Side-chain requirements of a nanobody directed against RimM

The target is ribosome maturation factor RimM from Alkaliphilus metalliredigens: MKKMLKVGQIVNTHGIKGELKVTSLSDYLERFEELEWVYIQGYDEKYYIGNIKYRPTTVILSFEGYDNINIVEQFKGKYVLIDESQRRELPEDTFYKADLIGLDGYTVEEVYLGKLVDIIQAGSNEVYVFRDKETNKDILIPAVKEFIPEISLEKKRITVDPIEGMIE

The starting nanobody, numbered sequentially along its chain, is: QVQLQESGGGLVQAGGSLRLSCAASGSLSGLDSMGWYRQAPGKQRELVAAIYSGGSTNYANSVKGRFTISRDNAANTVYLQMNSLKPEDTAVYYCNVNLDPNPEEIEIYWGQGTQVTVSS

Folding the sequences together gives this model.
Amino acid sequence: MKKMLKVGQIVNTHGIKGELKVTSLSDYLERFEELEWVYIQGYDEKYYIGNIKYRPTTVILSFEGYDNINIVEQFKGKYVLIDESQRRELPEDTFYKADLIGLDGYTVEEVYLGKLVDIIQAGSNEVYVFRDKETNKDILIPAVKEFIPEISLEKKRITVDPIEGMIE
Amino acid sequence: QVQLQESGGGLVQAGGSLRLSCAASGSLSGLDSMGWYRQAPGKQRELVAAIYSGGSTNYANSVKGRFTISRDNAANTVYLQMNSLKPEDTAVYYCNVNLDPNPEEIEIYWGQGTQVTVSS
Repeated sequence: MKKMLKVGQIVNTHGIKGELKVTSLSDYLERFEELEWVYIQGYDEKYYIGNIKYRPTTVILSFEGYDNINIVEQFKGKYVLIDESQRRELPEDTFYKADLIGLDGYTVEEVYLGKLVDIIQAGSNEVYVFRDKETNKDILIPAVKEFIPEISLEKKRITVDPIEGMIE
Repeated sequence: QVQLQESGGGLVQAGGSLRLSCAASGSLSGLDSMGWYRQAPGKQRELVAAIYSGGSTNYANSVKGRFTISRDNAANTVYLQMNSLKPEDTAVYYCNVNLDPNPEEIEIYWGQGTQVTVSS
């Protein structure tokens, strides 16, 4: 099994020279300039990015060697994907949501909270939702450093330092 | 996790037919597509056919009109009917399953492959 990240979706062809109109699913449109190659959903090969043109919410992409509408028409509707080697490195305390889902939650006293099953928006802050399948109970922890002193992708765990009454 | 069981490969004379099958088991939450890729010696793996969760299909140009993909939804099994086989269809054929379980990721599963050999 291989996990791939969505960075865009091909919505149509553009012109006759093999350009594609892509809706961006990344944090910012210029992300595509940082990528040397991408994958296209349903195809097992690298597609090296040629030209990039920007629109307000989309990009126009071409791929090296794919310079004809008849060659690229089959890509309509497909996701543009990247693998783990292509992920943008994040600041130390910044994480992709996809990497956090499924991590085990523990208090600083090693009390198990369950797995992270959801991250929801509550006003200006995110809230981590932990679910322990044994109790089937959701524990909601605001995603702020005071309550989340450590996140370790290597240990596959999120450490929680709750205030009185936040948990049980 | 998903497990894929392929069958139906073998040796066939040019002009003949074969039917490949691939049964998918395990958690198929977010099933996006099932399909077939092939890899001939010294070549890259290429798409042959895919069937999407909505029932639409996609075929490589080299197989259009000769190959038909279908799916048994109850058995989570995808089939590839290969007619009018040519020596250039000789390859290892791989079952492929794509899951779209959340807005950020695609999960991709591959079978072990089944050999198809078309003799002249």

All structures and binding effects described here are computed and would need to be confirmed by experiment.

The first design carries I106V, which is predicted to hurt binding. In CDR3, Ile106 forms a backbone hydrogen bond with target Met4 and rests against target Lys6, Tyr79 and Leu81. With valine, no reliable pose is found. One carbon shorter, it may fill this hydrophobic site too poorly, and isoleucine is retained.

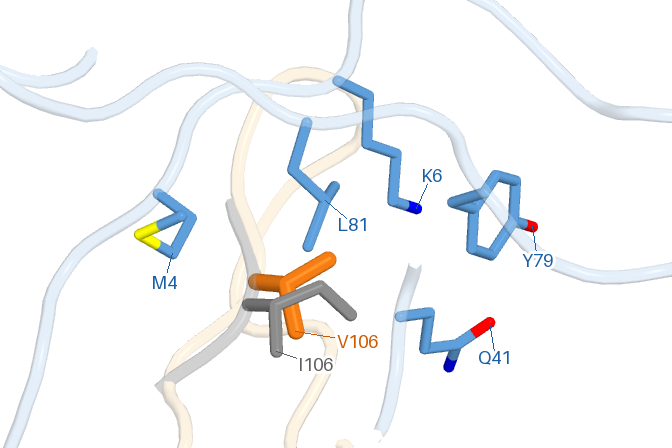
I106V near target Met4, Lys6, Tyr79 and Leu81, with the old side chain gray, the new one orange and target residues blue. Each close-up shows one of several predicted models, with close polar atoms joined by dashes; only those that persist from model to model count as bonds in the text.

With the starting sequence still the parent, D32I and I106Y lower predicted affinity. The pair removes the CDR1 carboxylate that hydrogen-bonds to target Gln41 and places a bulky ring at 106. The complex is not modelled confidently, and either mutation could be responsible.

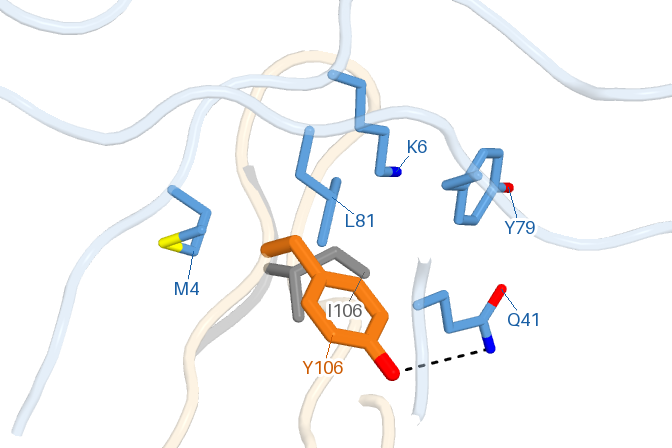
I106Y beside target Met4, Lys6, Tyr79 and Leu81.

N98Q is expected to favor complex formation. Asn98 in CDR3 has no persistent contact, whereas glutamine just reaches target Gln41 and Gly42. The extra methylene probably brings the amide within range of this loop, and the design becomes the parent sequence.

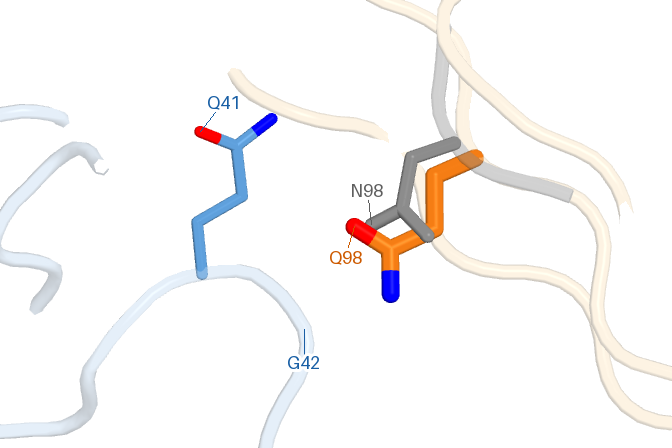
N98Q with target Gln41 and Gly42.

The next design combines I106R and I108T, which greatly hurt predicted binding. The two isoleucines pair with the backbone of target Met4 and Lys2, respectively, and Ile108 also lies against Met4. No dependable pose remains, plausibly because charged and polar replacements suit this hydrophobic surface poorly. Both are discarded.

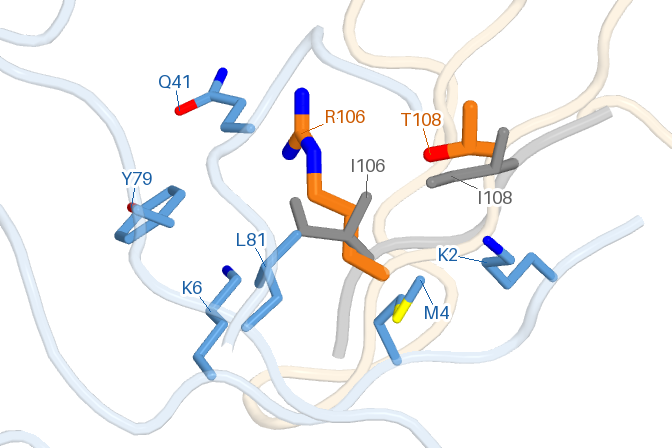
I106R and I108T near target Lys2, Met4, Lys6 and Leu81.

Relative to the parent, Y52F, L99R, E104Y and I106L raise predicted affinity, and all four are carried forward. In CDR2, Tyr52 only grazes target Lys78, but Phe52 settles against it and against target Gly42 and Tyr43. Tyr104 keeps the backbone bond to target Lys6, extends its packing from target Ala98 to Lys97 and Ile101, and hydrogen-bonds to the backbone of Ile119. Leu106 stays on target Leu81 while exchanging Lys6 and Tyr79 for Gln41; position 99 remains without steady contact.

Nearby, binder Leu47 and Asn58 engage target Tyr43, and binder Gln98 bonds to the target's Gly42 backbone. Broader burial of the two rings is a reasonable explanation, although no mutation is isolated.

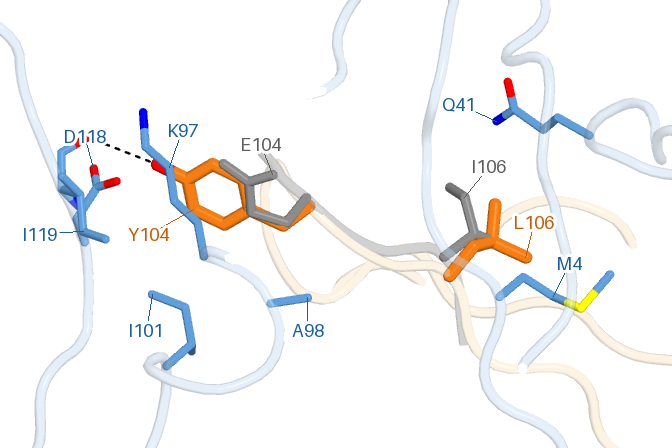
I106L and E104Y among target Met4, Gln41, Lys97, Ala98, Ile101 and Ile119.

D100G, N102D, Y104V and Y109K likely disfavor complex formation strongly. They remove the salt bridge from Asp100 to target Lys6, the ring at 104 and the tyrosine resting on target Met1, while adding charge at 102. With no credible pose, these effects cannot be separated, and the parent stands.

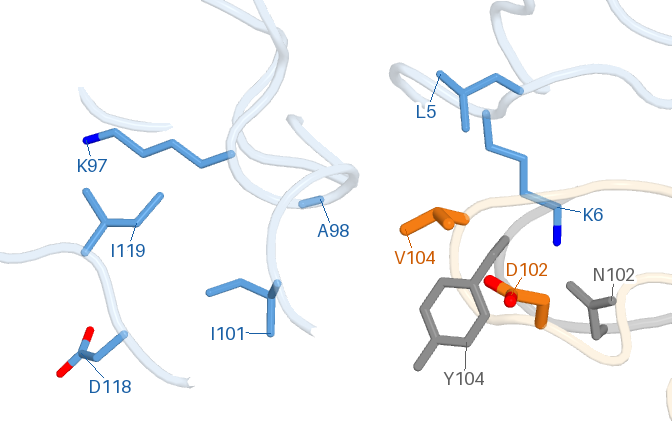
Y104V and N102D near target Lys6, Lys97, Ala98 and Ile101.

A design with N96G, Y104R and Y109I is also predicted to bind much more weakly. Asn96 only brushes target Asp44, so the loss of two aromatic CDR3 side chains seems more consequential. Arginine could also be repelled by target Lys97, but the pose is too uncertain to tell.

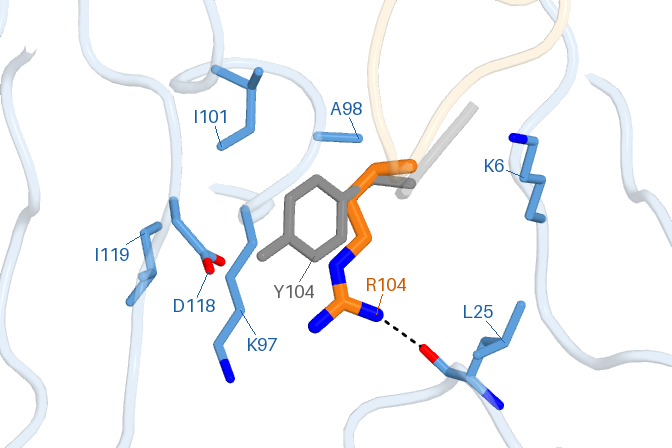
Y104R with target Lys6, Lys97, Ala98, Ile101 and Ile119.

Against the same parent, D32E, D100Y, P103E and L106Y sharply lower computed affinity and leave no trustworthy pose. The salt bridge to target Lys6 is again impossible, and Glu103 would put an acid near target Asp118. Tyrosine at 106 appears in a second weakened design, consistent with a site that prefers an aliphatic group.

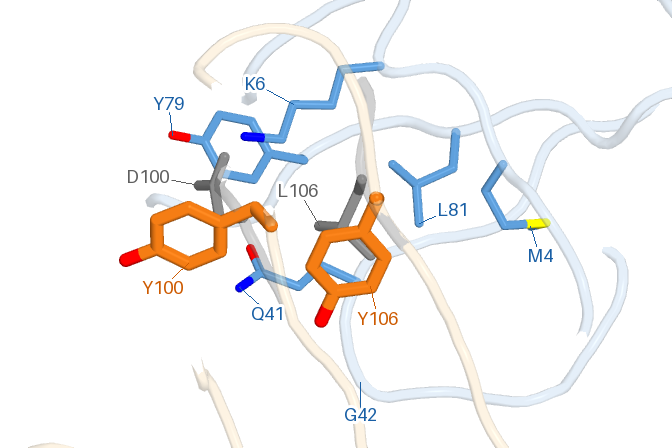
L106Y and D100Y near target Met4, Lys6, Tyr79 and Leu81.

Y104W with Y109S is expected to disfavor the complex markedly. Tryptophan covers target Lys97, Ala98, Ile101 and Ile119, though without the hydrogen bond to Ile119, while Ser109 scarcely reaches target Met1. Binder Asn58 and Gln98 lose their bonds to target Tyr43 and Gly42, and a new salt bridge from binder Glu107 to target Lys3 apparently does not compensate. Neither mutation is kept.

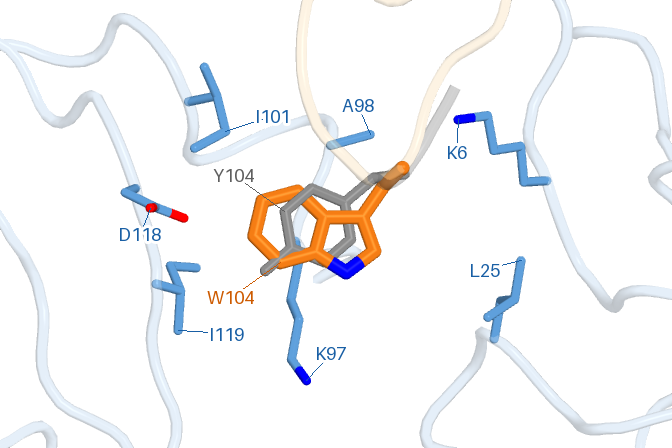
Y104W against target Lys97, Ala98, Ile101 and Ile119.

G30S in CDR1 and P101A in CDR3 are predicted to help binding, and they enter the parent sequence. Neither position touches the target steadily before or after, and binder Asp32 loses its hydrogen bond to target Gln41. The contacts do not explain the gain, which may arise from loop conformation.

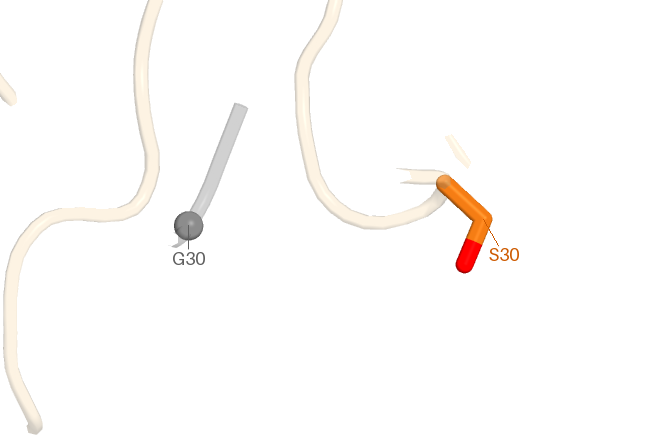
G30S, with the old binder laid onto the new pose and no target residue near enough to draw.

Compared with this new parent, D100N and Y109E greatly reduce predicted affinity. Asparagine turns the salt bridge with target Lys6 into a neutral hydrogen bond, while Glu109 still rests on target Met1. Binder Phe52 also leaves target Tyr43, and binder Asn58 loses its bond to target Gln74. The missing charge pair may matter, although the ring at 109 is lost with it.

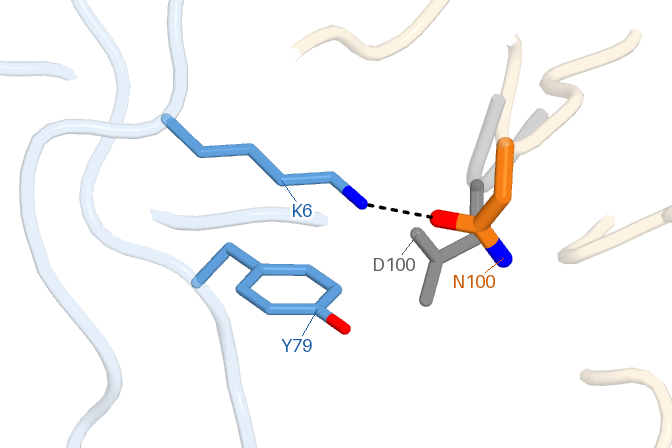
D100N beside target Lys6 and Tyr79.

S33T, D100V and Y109Q likely disfavor complex formation by a wide margin. Thr33 in CDR1 skims target Gln41 and Gly42 as serine does, and Gln109 maintains contact with target Met1. The clearest change is at Val100, which cannot pair with the charge of target Lys6 and hardly meets it. This again suggests value in an acid at 100, and the parent is retained.

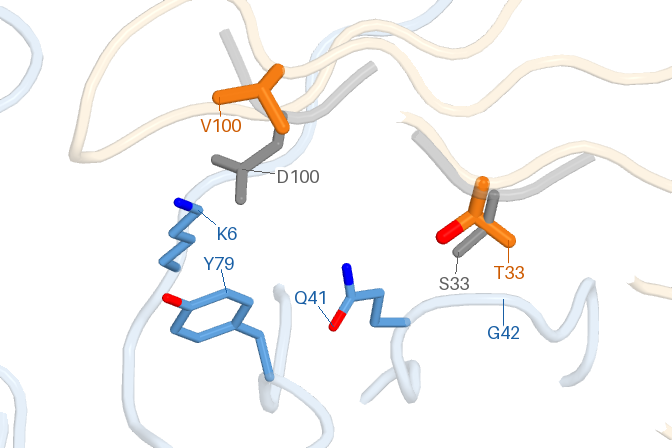
S33T and D100V with target Lys6, Gln41, Gly42 and Tyr79.

The combination F52Y, D100N, Y104N and E105D severely hurts predicted binding. Tyr52 keeps only a glancing contact with target Lys78, Asn100 gives up the salt bridge, and Asn104 retains nothing but its backbone bond to target Lys6. Asp105 moves from target Ala98 to Lys3 and gains a salt bridge with target Arg87, evidently too little to offset the other changes.

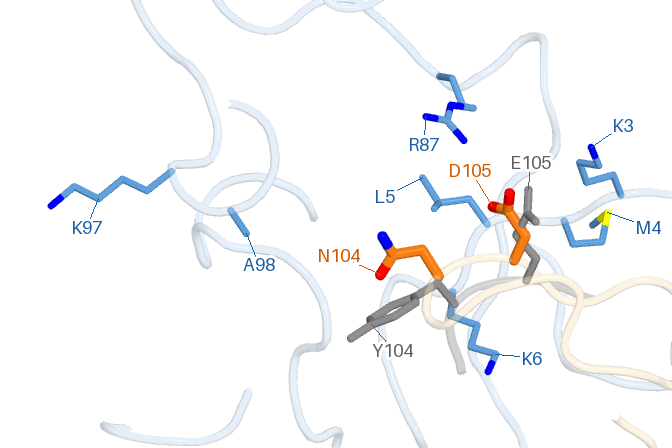
Y104N and E105D near target Lys3, Lys6, Arg87, Lys97 and Ala98.

With the parent as baseline, L31F, Y104F and I108L raise computed affinity and are adopted. Phe104 gives up the hydroxyl bonds to target Asp118 and Ile119 but lies against target Lys97, Ala98, Ile101 and Ile119, suggesting that the ring matters more than the hydroxyl. Leu108 keeps its backbone pairing and spreads from target Met4 onto Lys2 and Asp44, while framework Trp110 gains a hydrogen bond to that aspartate. Phe31 in CDR1 makes no lasting contact. The credit cannot be divided among the three.

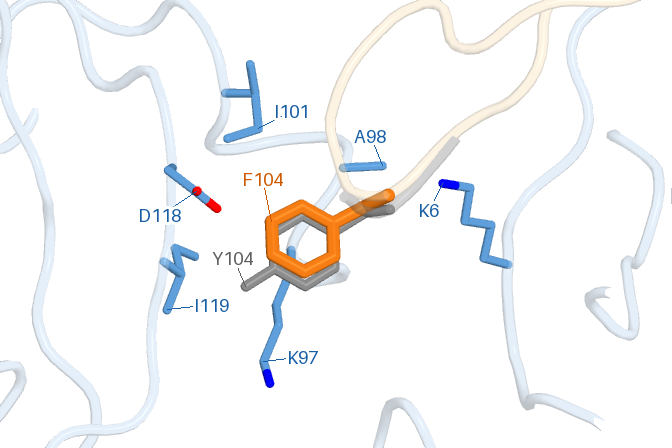
Y104F against target Lys97, Ala98, Ile101, Asp118 and Ile119.

F52Y and Q98E are expected to disfavor the complex strongly. Tyr52 has no stable contact, and Glu98 bonds to target Gln41 in place of the Gly42 backbone. Unlike glutamine, a carboxylate cannot donate a hydrogen bond to a backbone carbonyl, which may explain the switch. Binder Leu47 and Asn58 also release target Tyr43, and the design is set aside.

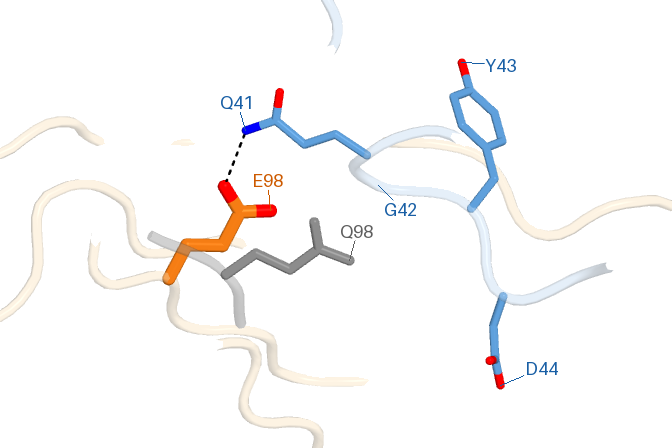
Q98E beside target Gln41, Gly42, Tyr43 and Asp44.

F52G alone is predicted to weaken binding greatly. Glycine abandons the packing on target Gly42, Tyr43 and Lys78, and binder Asn58 loses its bond to Tyr43. This single mutation shows that the modelled complex depends on Phe52. Since tyrosine also makes little contact here, the site seems to want a ring without a polar tip.

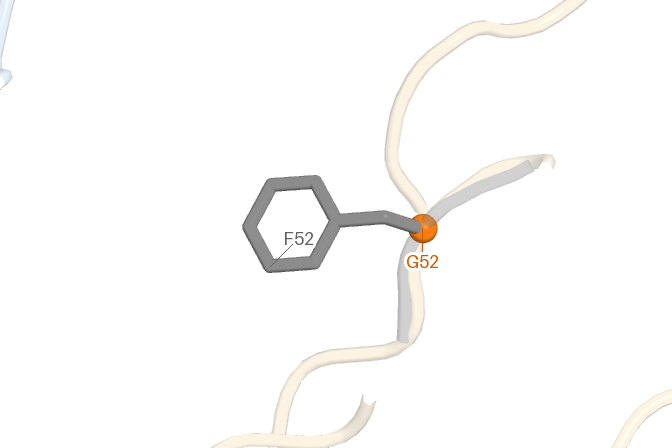
F52G, with the old binder laid onto the new pose and no target residue close enough to appear.

Relative to the parent, N102T, P103E and F104E lower predicted affinity substantially. Thr102 takes over the backbone bond to target Lys6 from Pro103, and Glu103 no longer rests on target Asp118. Glu104 keeps its own backbone pairing but packs only against target Ala98, so reduced hydrophobic burial probably contributes. None is retained.

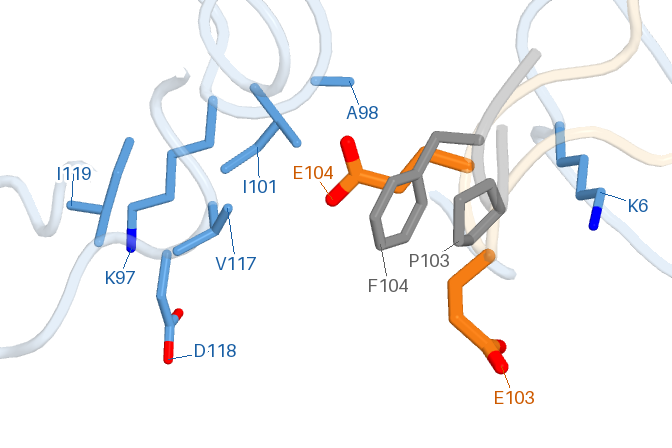
F104E and P103E near target Lys6, Ala98, Ile101, Asp118 and Ile119.

F52Y, Q98R, E105V and L108I likely disfavor complex formation considerably, leaving the parent unchanged. Tyr52 only brushes target Gly42, and Arg98 rests on that glycine without hydrogen bonding. Val105 exchanges target Leu5 for Lys3, and Ile108 withdraws to target Met4. As in every return to Tyr52, binder Leu47 loses target Tyr43 and framework Tyr37 loses its bond to the target's Asp44 backbone.

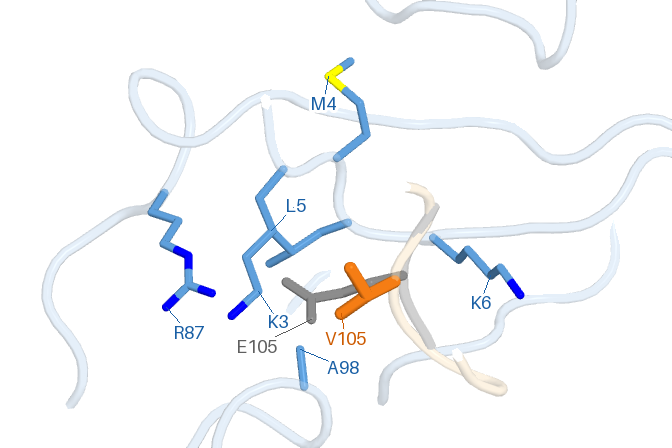
E105V among target Lys3, Leu5, Arg87 and Ala98.

The best design is therefore the parent completed by L31F, Y104F and I108L, which also carries G30S, Y52F, N98Q, L99R, P101A and I106L. It has a confidently modelled interface and is predicted to bind far better than the starting nanobody: QVQLQESGGGLVQAGGSLRLSCAASGSLSSFDSMGWYRQAPGKQRELVAAIFSGGSTNYANSVKGRFTISRDNAANTVYLQMNSLKPEDTAVYYCNVQRDANPFELELYWGQGTQVTVSS

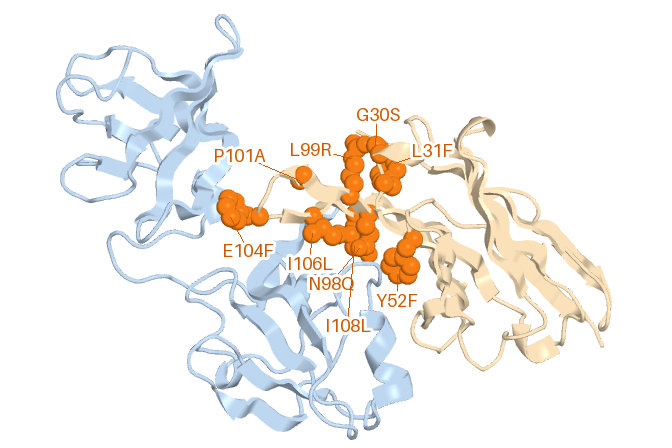
The whole final complex, with the target pale blue, the binder pale orange and side chains that differ from the start as orange spheres.

The predictions favor a CDR3 whose positions 104, 106 and 108 pair through their backbone with target Lys6, Met4 and Lys2. Their preferred side chains are phenylalanine or tyrosine at 104, against target Lys97, Ala98, Ile101 and Ile119, and leucine or isoleucine at 106 and 108, with leucine at both in the best design. The target loop from Gly42 to Asp44 forms a second anchor, held by binder Phe52 and Gln98 with support from Tyr37, Leu47, Asn58 and Trp110. The evidence for Phe52 and Gln98 is the most direct, as each is tested by a single mutation.

Binder Asp100, opposite target Lys6, and Tyr109, on target Met1, also appear worth keeping, although they change only alongside other mutations. The predictions argue against glycine or tyrosine at 52, a charge at 98, small or charged residues at 104, and valine, tyrosine or arginine at 106. Overall, they favor well-fitted hydrophobic side chains around the backbone pairing, with a neutral amide reaching target Gly42 and an acid facing target Lys6.